Researcher: The target is plasmid replication protein RepC from Rhizobium, possibly just one domain: MSPGVKPSKPDKPKVEPLKAFSIGVMLKACQQLADYGPGGAVGSWRDLMSAAVVVRSMLGISPSAYQDACEVMGPENAAVAVGCILERANLINSPGVYLRDLTRRAERDQFSLGPVIMALLRNNGGRLLQVV

The starting antibody Fv, numbered sequentially along each chain, is: VH: EVQLQESGPSLVKPSQTLSLTCSVTGDSVTSSTWSWIRKFPGNKLEYMGYILRNGNTYYHPSLKSRISITRDTSKNQYYLQLNSVTTEDTATYYCARIPYDYWGQGTSVTVSS VL: DIVLTQSPATLSVTPGDSVSLSCRASQSGDMLIHWYQQKSHESPRLLIKYNSYLESGIPSRFSGSGSGTDFTLSINSVETEDFGMYFCQQLYIFPTTFGGGTKLEIK

This is the structural model for those sequences.
């Protein structure tokens, strides 16, 4: 019942600033995003956001669900969230419903991308986080 | 260099199952996302579905009740199965790597009595 | 589904002419358009990604532009090898869809 109801927007995003992680770290966590970069690679946050739009479409996530995520957690965080969903696609039955749920949790200060990124880095041999 | 080649029957009877194979060289079927697209008489292209690197599939809503895409990593192949075909399924079938930079040569399939 | 309408259906030109092929989307948004060339008995060949990014190995006489609902593939100084079908594709809303094509033919 909670998906599809327009939630109250928070005064500010609660998701941790992604700019504390380098784009290189983000790409090691979300390795599949690189395939969808404009030049066949992702070399900037702009490229990452462009790749996320294609991946959002591939996963059947509606433009409105993605726009709501962008408004709540910011466009960089929303793009990374989509990349994380792509990496976890075998665990997620409905990517669109899942993103709306993440967005709702972010509005309530009950979601952070950091732990998701750390889990993905461990699965992908996350040596960069061990160093930092 | 990535190469894709479709193979399978050129003629299938109505109500039967169409089964096609895409053989991939130069890349692994588990390292990319792989798609089936068809072109109808009259040059209309239609996306059919794809299989992600992790094996999850996404299908065109109009086909979801009768399409299956699978793969075999040991043979480096992926497959299309389209059940209950009709003459409207007559088309040239292509395999392609997403984001659509490599395509197979295409295989013509006619559905006819 | 997003409907892509390509125009004109057929464009007859002589080598050396510069041409523009139109692709119009049935709804607005931050549309992402790929462009393909397909010659007789060949598979589609990707030319332009994401509205305007030239695919590696494609001649610079090809370019893409547009936003909103209106997108254009331009060919500056058509060469004899350029004749064939051209398709646009949107990757913005699932499922991905293709335009009906424009045939570029010799006059």
């Amino acid at each position: 019942m909670s998906p599809g109801v327009k939630p109250s927007k928070p005064d500010k995003p609660k998701v941790e600033p992604l700019k504390a992680f380098s784009i290189g770290v983000m790409l090691k966590a979300c390795q599949q995003l690189a395939d969808y970069g404009p030049g066949g690679a992702v070399g900037s946050w702009r490229d990452l956001m462009s790749a996320a739009v294609v991946v959002r479409s591939m996963l059947g996530i509606s433009p409105s669900a993605y726009q709501d995520a962008c408004e709540v957690m910011g466009p960089e965080n929303a793009a990374v969230a989509v990349g994380c969903i792509l990496e976890r696609a075998n665990l997620i039955n409905s990517p669109g419903v899942y993103l709306r749920d993440l967005t709702r949790r972010a509005e309530r200060d009950q979601f952070s991308l950091g732990p998701v990124i750390m889990a993905l880095l461990r699965n992908n041999g996350g040596r960069l986080l061990q160093v930092v | 260099e990535v190469q894709l080649q479709e193979s399978g029957p050129s003629l299938v009877k109505p109500s039967q199952t169409l089964s096609l194979t895409c053989s991939v060289t130069g890349d692994s079927v588990t390292s990319s996302t792989w798609s089936w697209i068809r072109k109808f008489p009259g040059n209309k292209l239609e996306y059919m579905g794809y299989i992600l690197r992790n094996g999850n599939t996404y299908y065109h809503p109009s086909l979801k009740s009768r399409i299956s895409i699978t793969r075999d990593t040991s043979k480096n192949q992926y497959y299309l199965q389209l059940n209950s075909v009709t003459t409207e399924d007559t088309a040239t079938y292509y395999c392609a790597r997403i984001p659509y930079d490599y395509w197979g040569q295409g295989t013509s399939v006619t559905v006819s009595s | 589904d997003i409907v892509l309408t390509q125009s004109p259906a057929t464009l007859s030109v002589t080598p050396g002419d510069s041409v523009s092929l139109s692709c119009r989307a049935s709804q607005s948004g931050d549309m992402l358009i790929h462009w393909y060339q397909q010659k007789s008995h060949e598979s589609p060949r990707l030319l332009i990604k994401y509205n305007s990014y030239l695919e590696s190995g494609i001649p610079s006489r090809f370019s893409g532009s547009g936003s909103g609902t209106d997108f254009t593939l331009s060919i500056n100084s058509v060469e004899t090898e350029d004749f064939g079908m051209y398709f646009c594709q949107q990757l913005y809303i699932f499922p991905t869809t293709f335009g009906g094509g424009t045939k570029l033919e010799i006059k």

Modeller: Every structure and binding effect here is a computed prediction, and none is measured.

Researcher: Take light F94→L. This CDR-L3 phenylalanine rests against target G60, and its backbone hydrogen-bonds to target S57. How would affinity compare with the starting design?

Modeller: Predicted affinity is far lower, with no reliable binding arrangement. Leucine could offer the same backbone bond, so the flat ring probably matters, perhaps by lying close against the glycine.

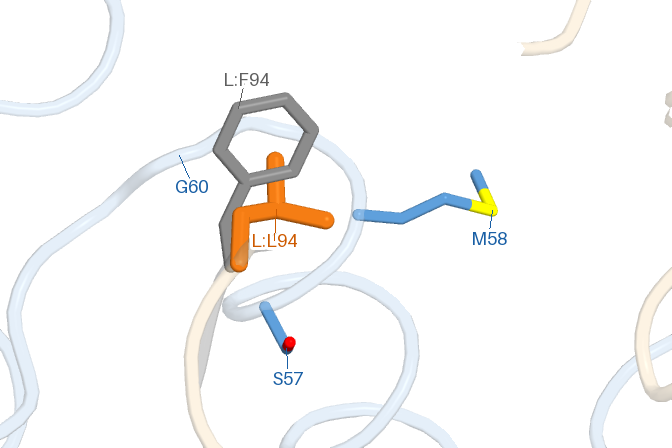
Light F94→L, old side chain gray and new orange, with target S57, M58 and G60 in blue. The close-ups each come from a single predicted structure, whose polar contacts are dashed; the description keeps to bonds found in a majority of the models.

Researcher: In CDR-L1, light L32 contacts target V53 and V54. Is light L32→Y a gain, a loss or neutral?

Modeller: A predicted gain, making this the current lead. Tyrosine keeps the V53 contact and also touches and hydrogen-bonds to target S50. Light L91 picks up V54 but loses its backbone bond to target S57. A ring with a hydroxyl seems suited to this mixed polar and hydrophobic helix face.

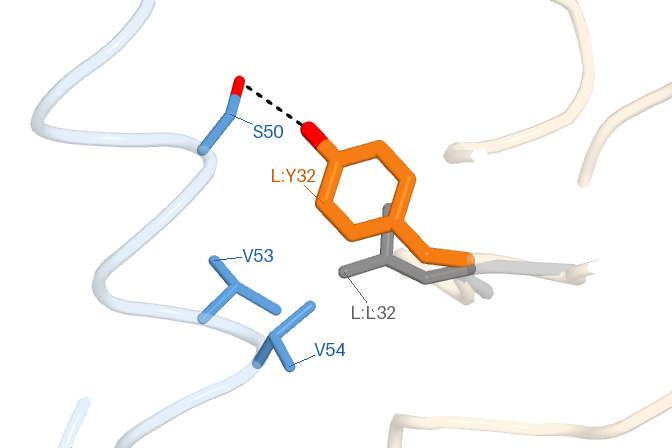
Light L32→Y with target S50, V53 and V54.

Researcher: Heavy I98, in CDR-H3, sits against target Y36 and M58. Light Y50, in CDR-L2, bonds to the target's Y36 backbone and touches P38, S50 and V54. Does heavy I98→S/light Y50→M make the association less stable?

Modeller: Yes, it is predicted to be less stable. Serine only grazes M58, while methionine keeps P38 and S50 but loses V54 and the hydrogen bond. Small gains elsewhere apparently fail to compensate, and either replacement could be responsible.

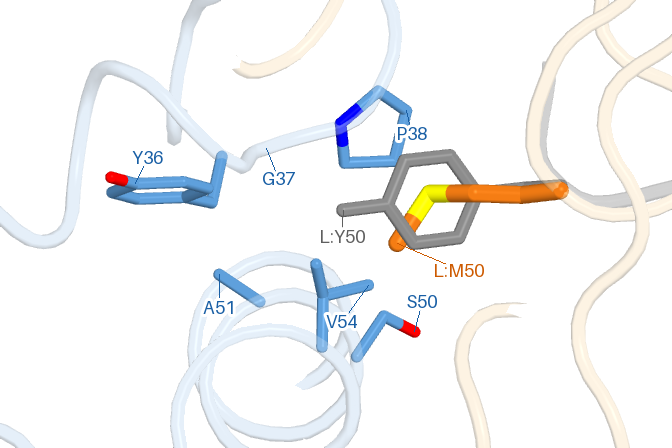
Light Y50→M with target Y36, P38, S50 and V54.

Researcher: Imagine the current lead with heavy L52→T/light Y32→L. Heavy L52, in CDR-H2, brushes target M58, L59, L86 and A89, and light Y32 holds target S50 and V53. How would affinity compare?

Modeller: It is expected to be much lower, and the complex has no dependable placement. Restoring light L32 gives back the earlier gain, but the starting design docks with that leucine. Suspicion therefore also falls on heavy T52, smaller and more polar beside a hydrophobic patch.

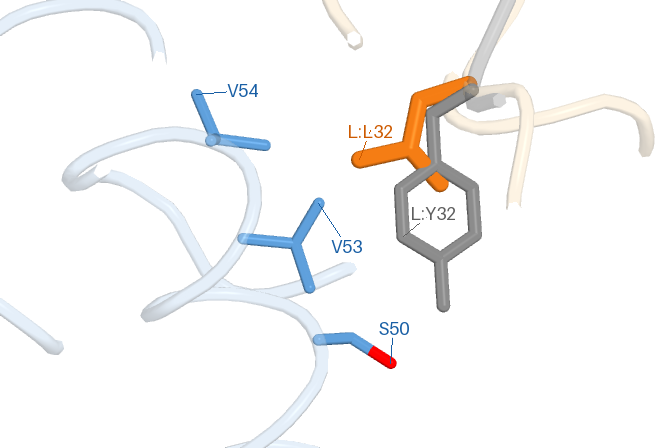
Light Y32→L with target S50, V53 and V54.

Researcher: Light Y53, in CDR-L2, leans on target P38. How would you label light Y53→N?

Modeller: As a predicted loss. Asparagine still touches P38 and even hydrogen-bonds to its backbone. An aromatic face against proline may be worth more than a bond that competes with water.

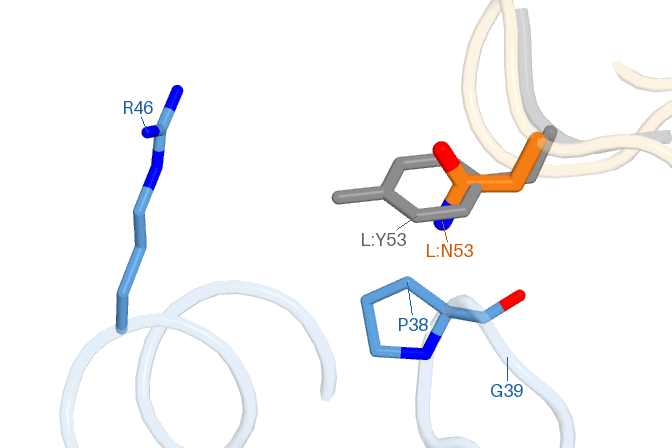
Light Y53→N with target P38, G39 and R46.

Researcher: Heavy S31, in CDR-H1, has no lasting target contact. Heavy Y50, in CDR-H2, lies against target M58 and bonds to its backbone. Does heavy S31→H/heavy Y50→R destabilize the association?

Modeller: Yes, greatly, by prediction, and no trustworthy complex emerges. Putting a charge beside the hydrophobic methionine is a plausible cause, though the histidine cannot be cleared.

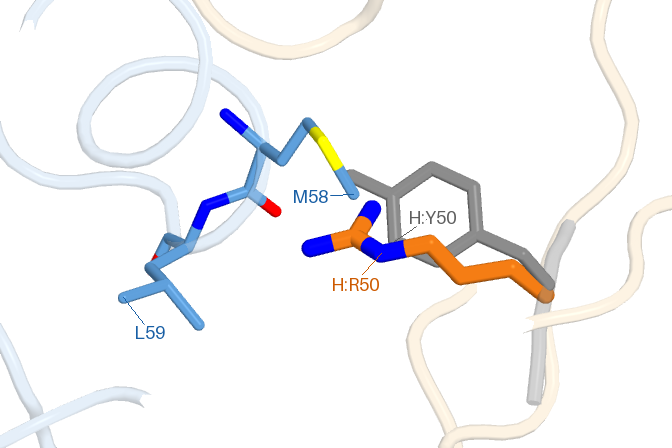
Heavy Y50→R, laid onto the earlier design's pose, with target M58 and L59.

Researcher: Suppose the candidate carries heavy I98→V/light I93→Q. Heavy I98 contacts target Y36 and M58, and light I93, in CDR-L3, contacts target P63. What happens to affinity?

Modeller: Predicted affinity is higher, and this becomes the current lead. Valine only skims Y36 and M58. Light Q93 gives up P63, but its backbone now bonds to target S57, as does that of light F94. The loop may be settling more favorably, though neither replacement can take the credit alone.

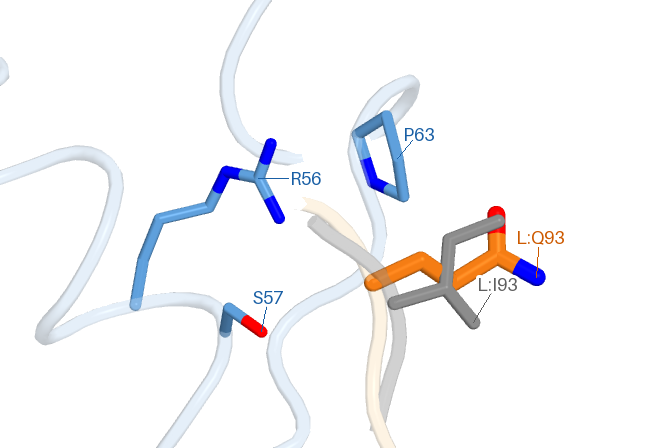
Light I93→Q with target R56, S57 and P63.

Researcher: Light Y50 still bonds to the target's Y36 backbone and touches P38, S50 and V54. Gain, loss or neutral for light Y50→V?

Modeller: A computed loss. Valine retains only P38. Light Y32 also loses its bond to target S50, and light L91 trades target V54 for a backbone bond to S57. Valine is probably too short to span the site.

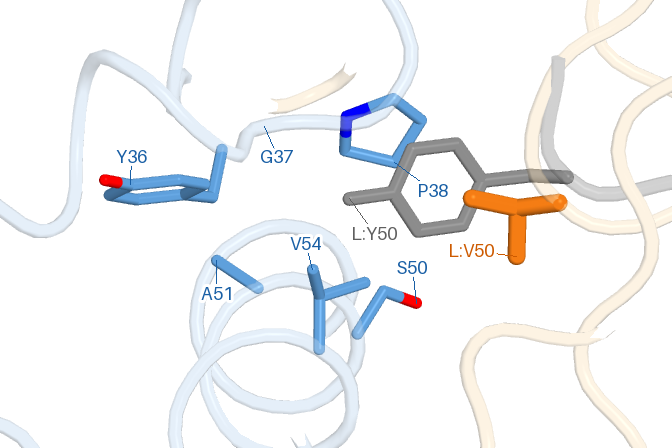
Light Y50→V with target Y36, P38, S50 and V54.

Researcher: And light Y50→S, replacing that same tyrosine between target Y36, P38, S50 and V54? Is the association less stable?

Modeller: Yes, the modelled association weakens. Serine also reaches only P38. Light Y32 picks up target V54, but light K49 loses its bond to the P38 backbone. A hydroxyl seems insufficient without the ring's reach, and methionine and valine miss the Y36 bond too.

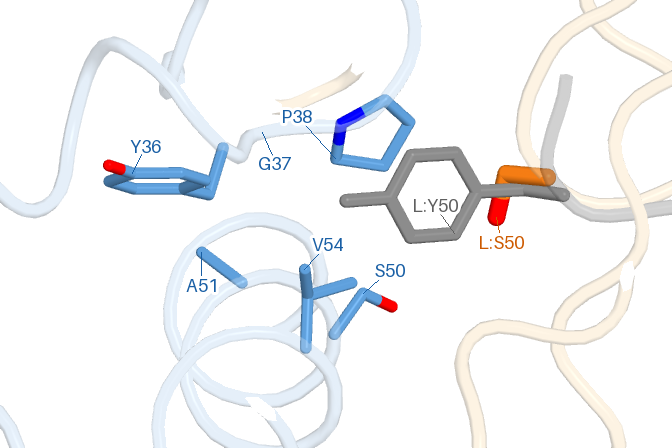
Light Y50→S with target Y36, P38, S50 and V54.

Researcher: Heavy T33, in CDR-H1, bonds to target Y36 and touches M58. Light Y92, in CDR-L3, touches target P63 and bonds through its backbone to R56. How would heavy T33→S/light Y92→R compare in affinity?

Modeller: Far lower in the prediction, with the binding position left uncertain. Arginine could repel target R56, and serine lacks threonine's methyl group for packing. Their effects cannot be separated.

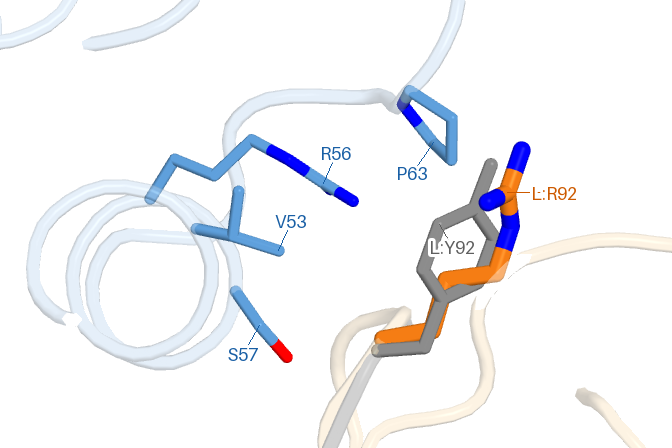
Light Y92→R with target V53, R56, S57 and P63.

Researcher: Heavy R53, in CDR-H2, touches target Q32 and forms a salt bridge with D35. Which label fits heavy R53→D?

Modeller: A large predicted loss, without a credible docked structure. The likely reason is that an attractive charge pair becomes two neighboring negative charges.

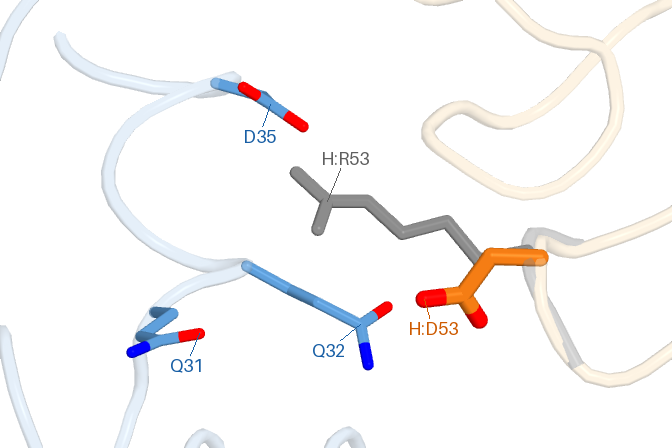
Heavy R53→D, laid onto the earlier design's pose, with target Q31, Q32 and D35.

Researcher: Next door, heavy N54 contacts target A89. Does heavy N54→Q make the association less stable?

Modeller: No, it is predicted to be much more stable, and this is now the current lead. Glutamine bonds to the backbone of target L86 and E87 and touches N90. Heavy N56 takes up the A89 contact, while light F94 loses its S57 bond. The extra methylene probably brings the amide within reach of backbone groups near the helix end.

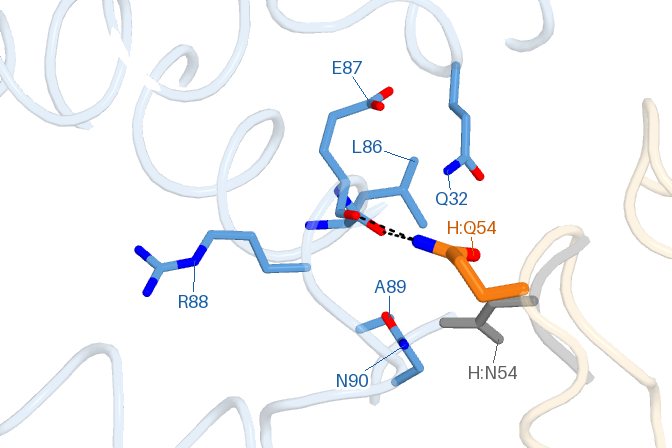
Heavy N54→Q with target L86, E87, A89 and N90.

Researcher: Picture heavy Q54→K/light Y92→N. The glutamine holds target L86, E87 and N90, while the tyrosine touches target R56 and P63 and bonds to R56 through its backbone. How would affinity compare?

Modeller: Expected affinity is lower. Lysine keeps E87 and N90 but loses the L86 bond. Asparagine keeps the backbone bond but none of the packing. Light F94 regains its S57 bond, yet either loss could outweigh that.

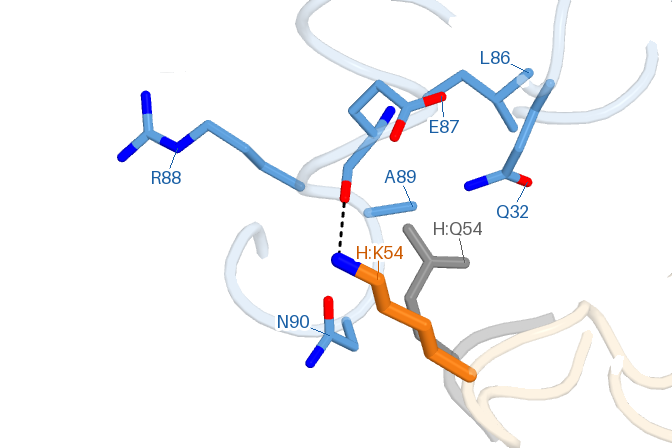
Heavy Q54→K with target L86, E87, A89 and N90.

Researcher: What about light Y92→E alone, in place of that tyrosine against target R56 and P63? Gain, loss or neutral?

Modeller: A predicted loss. Glutamate keeps the backbone bond, touches target V53 and forms a salt bridge with R56, while light Q93 takes over P63 and light F94 bonds to S57. These contacts do not explain the drop, though the ring's packing may be worth more than the charge pair.

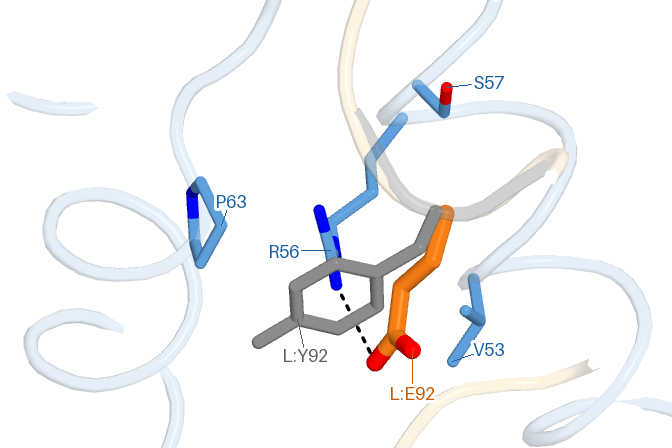
Light Y92→E with target V53, R56, S57 and P63.

Researcher: Which design is best overall?

Modeller: The one carrying heavy N54→Q/heavy I98→V/light L32→Y/light I93→Q. It has a confidently modelled interface and is predicted to bind far better than the start: VH: EVQLQESGPSLVKPSQTLSLTCSVTGDSVTSSTWSWIRKFPGNKLEYMGYILRQGNTYYHPSLKSRISITRDTSKNQYYLQLNSVTTEDTATYYCARVPYDYWGQGTSVTVSS VL: DIVLTQSPATLSVTPGDSVSLSCRASQSGDMYIHWYQQKSHESPRLLIKYNSYLESGIPSRFSGSGSGTDFTLSINSVETEDFGMYFCQQLYQFPTTFGGGTKLEIK

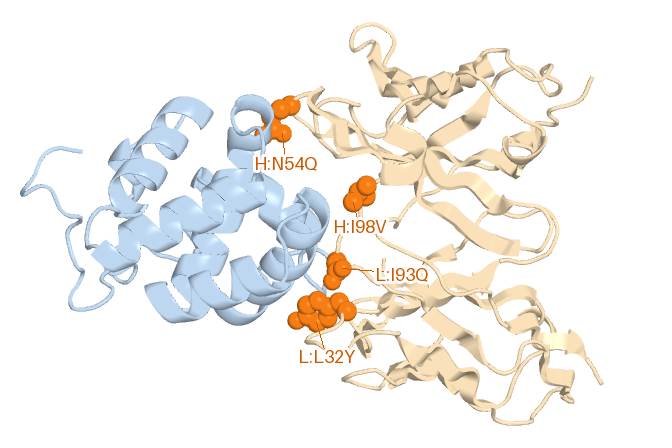
The whole final complex, target pale blue and binder pale orange, with side chains differing from the start as orange spheres.

Researcher: What does this target want from a binder?

Modeller: The predictions favor aromatic light-chain residues: Y32 at target S50 and V53, Y50 and Y53 around P38, Y92 against R56 and P63, and F94 over G60. On the heavy chain, they favor positive R53 facing target D35 and Q54 reaching the L86 and E87 backbone.

Heavy T33, Y50 and L52 look worth keeping, and heavy V98 with light Q93 is favored, though all that evidence comes from paired replacements. The predictions argue against a negative charge beside target D35, and against trading the contacting rings for smaller side chains, even when that adds a hydrogen bond or salt bridge.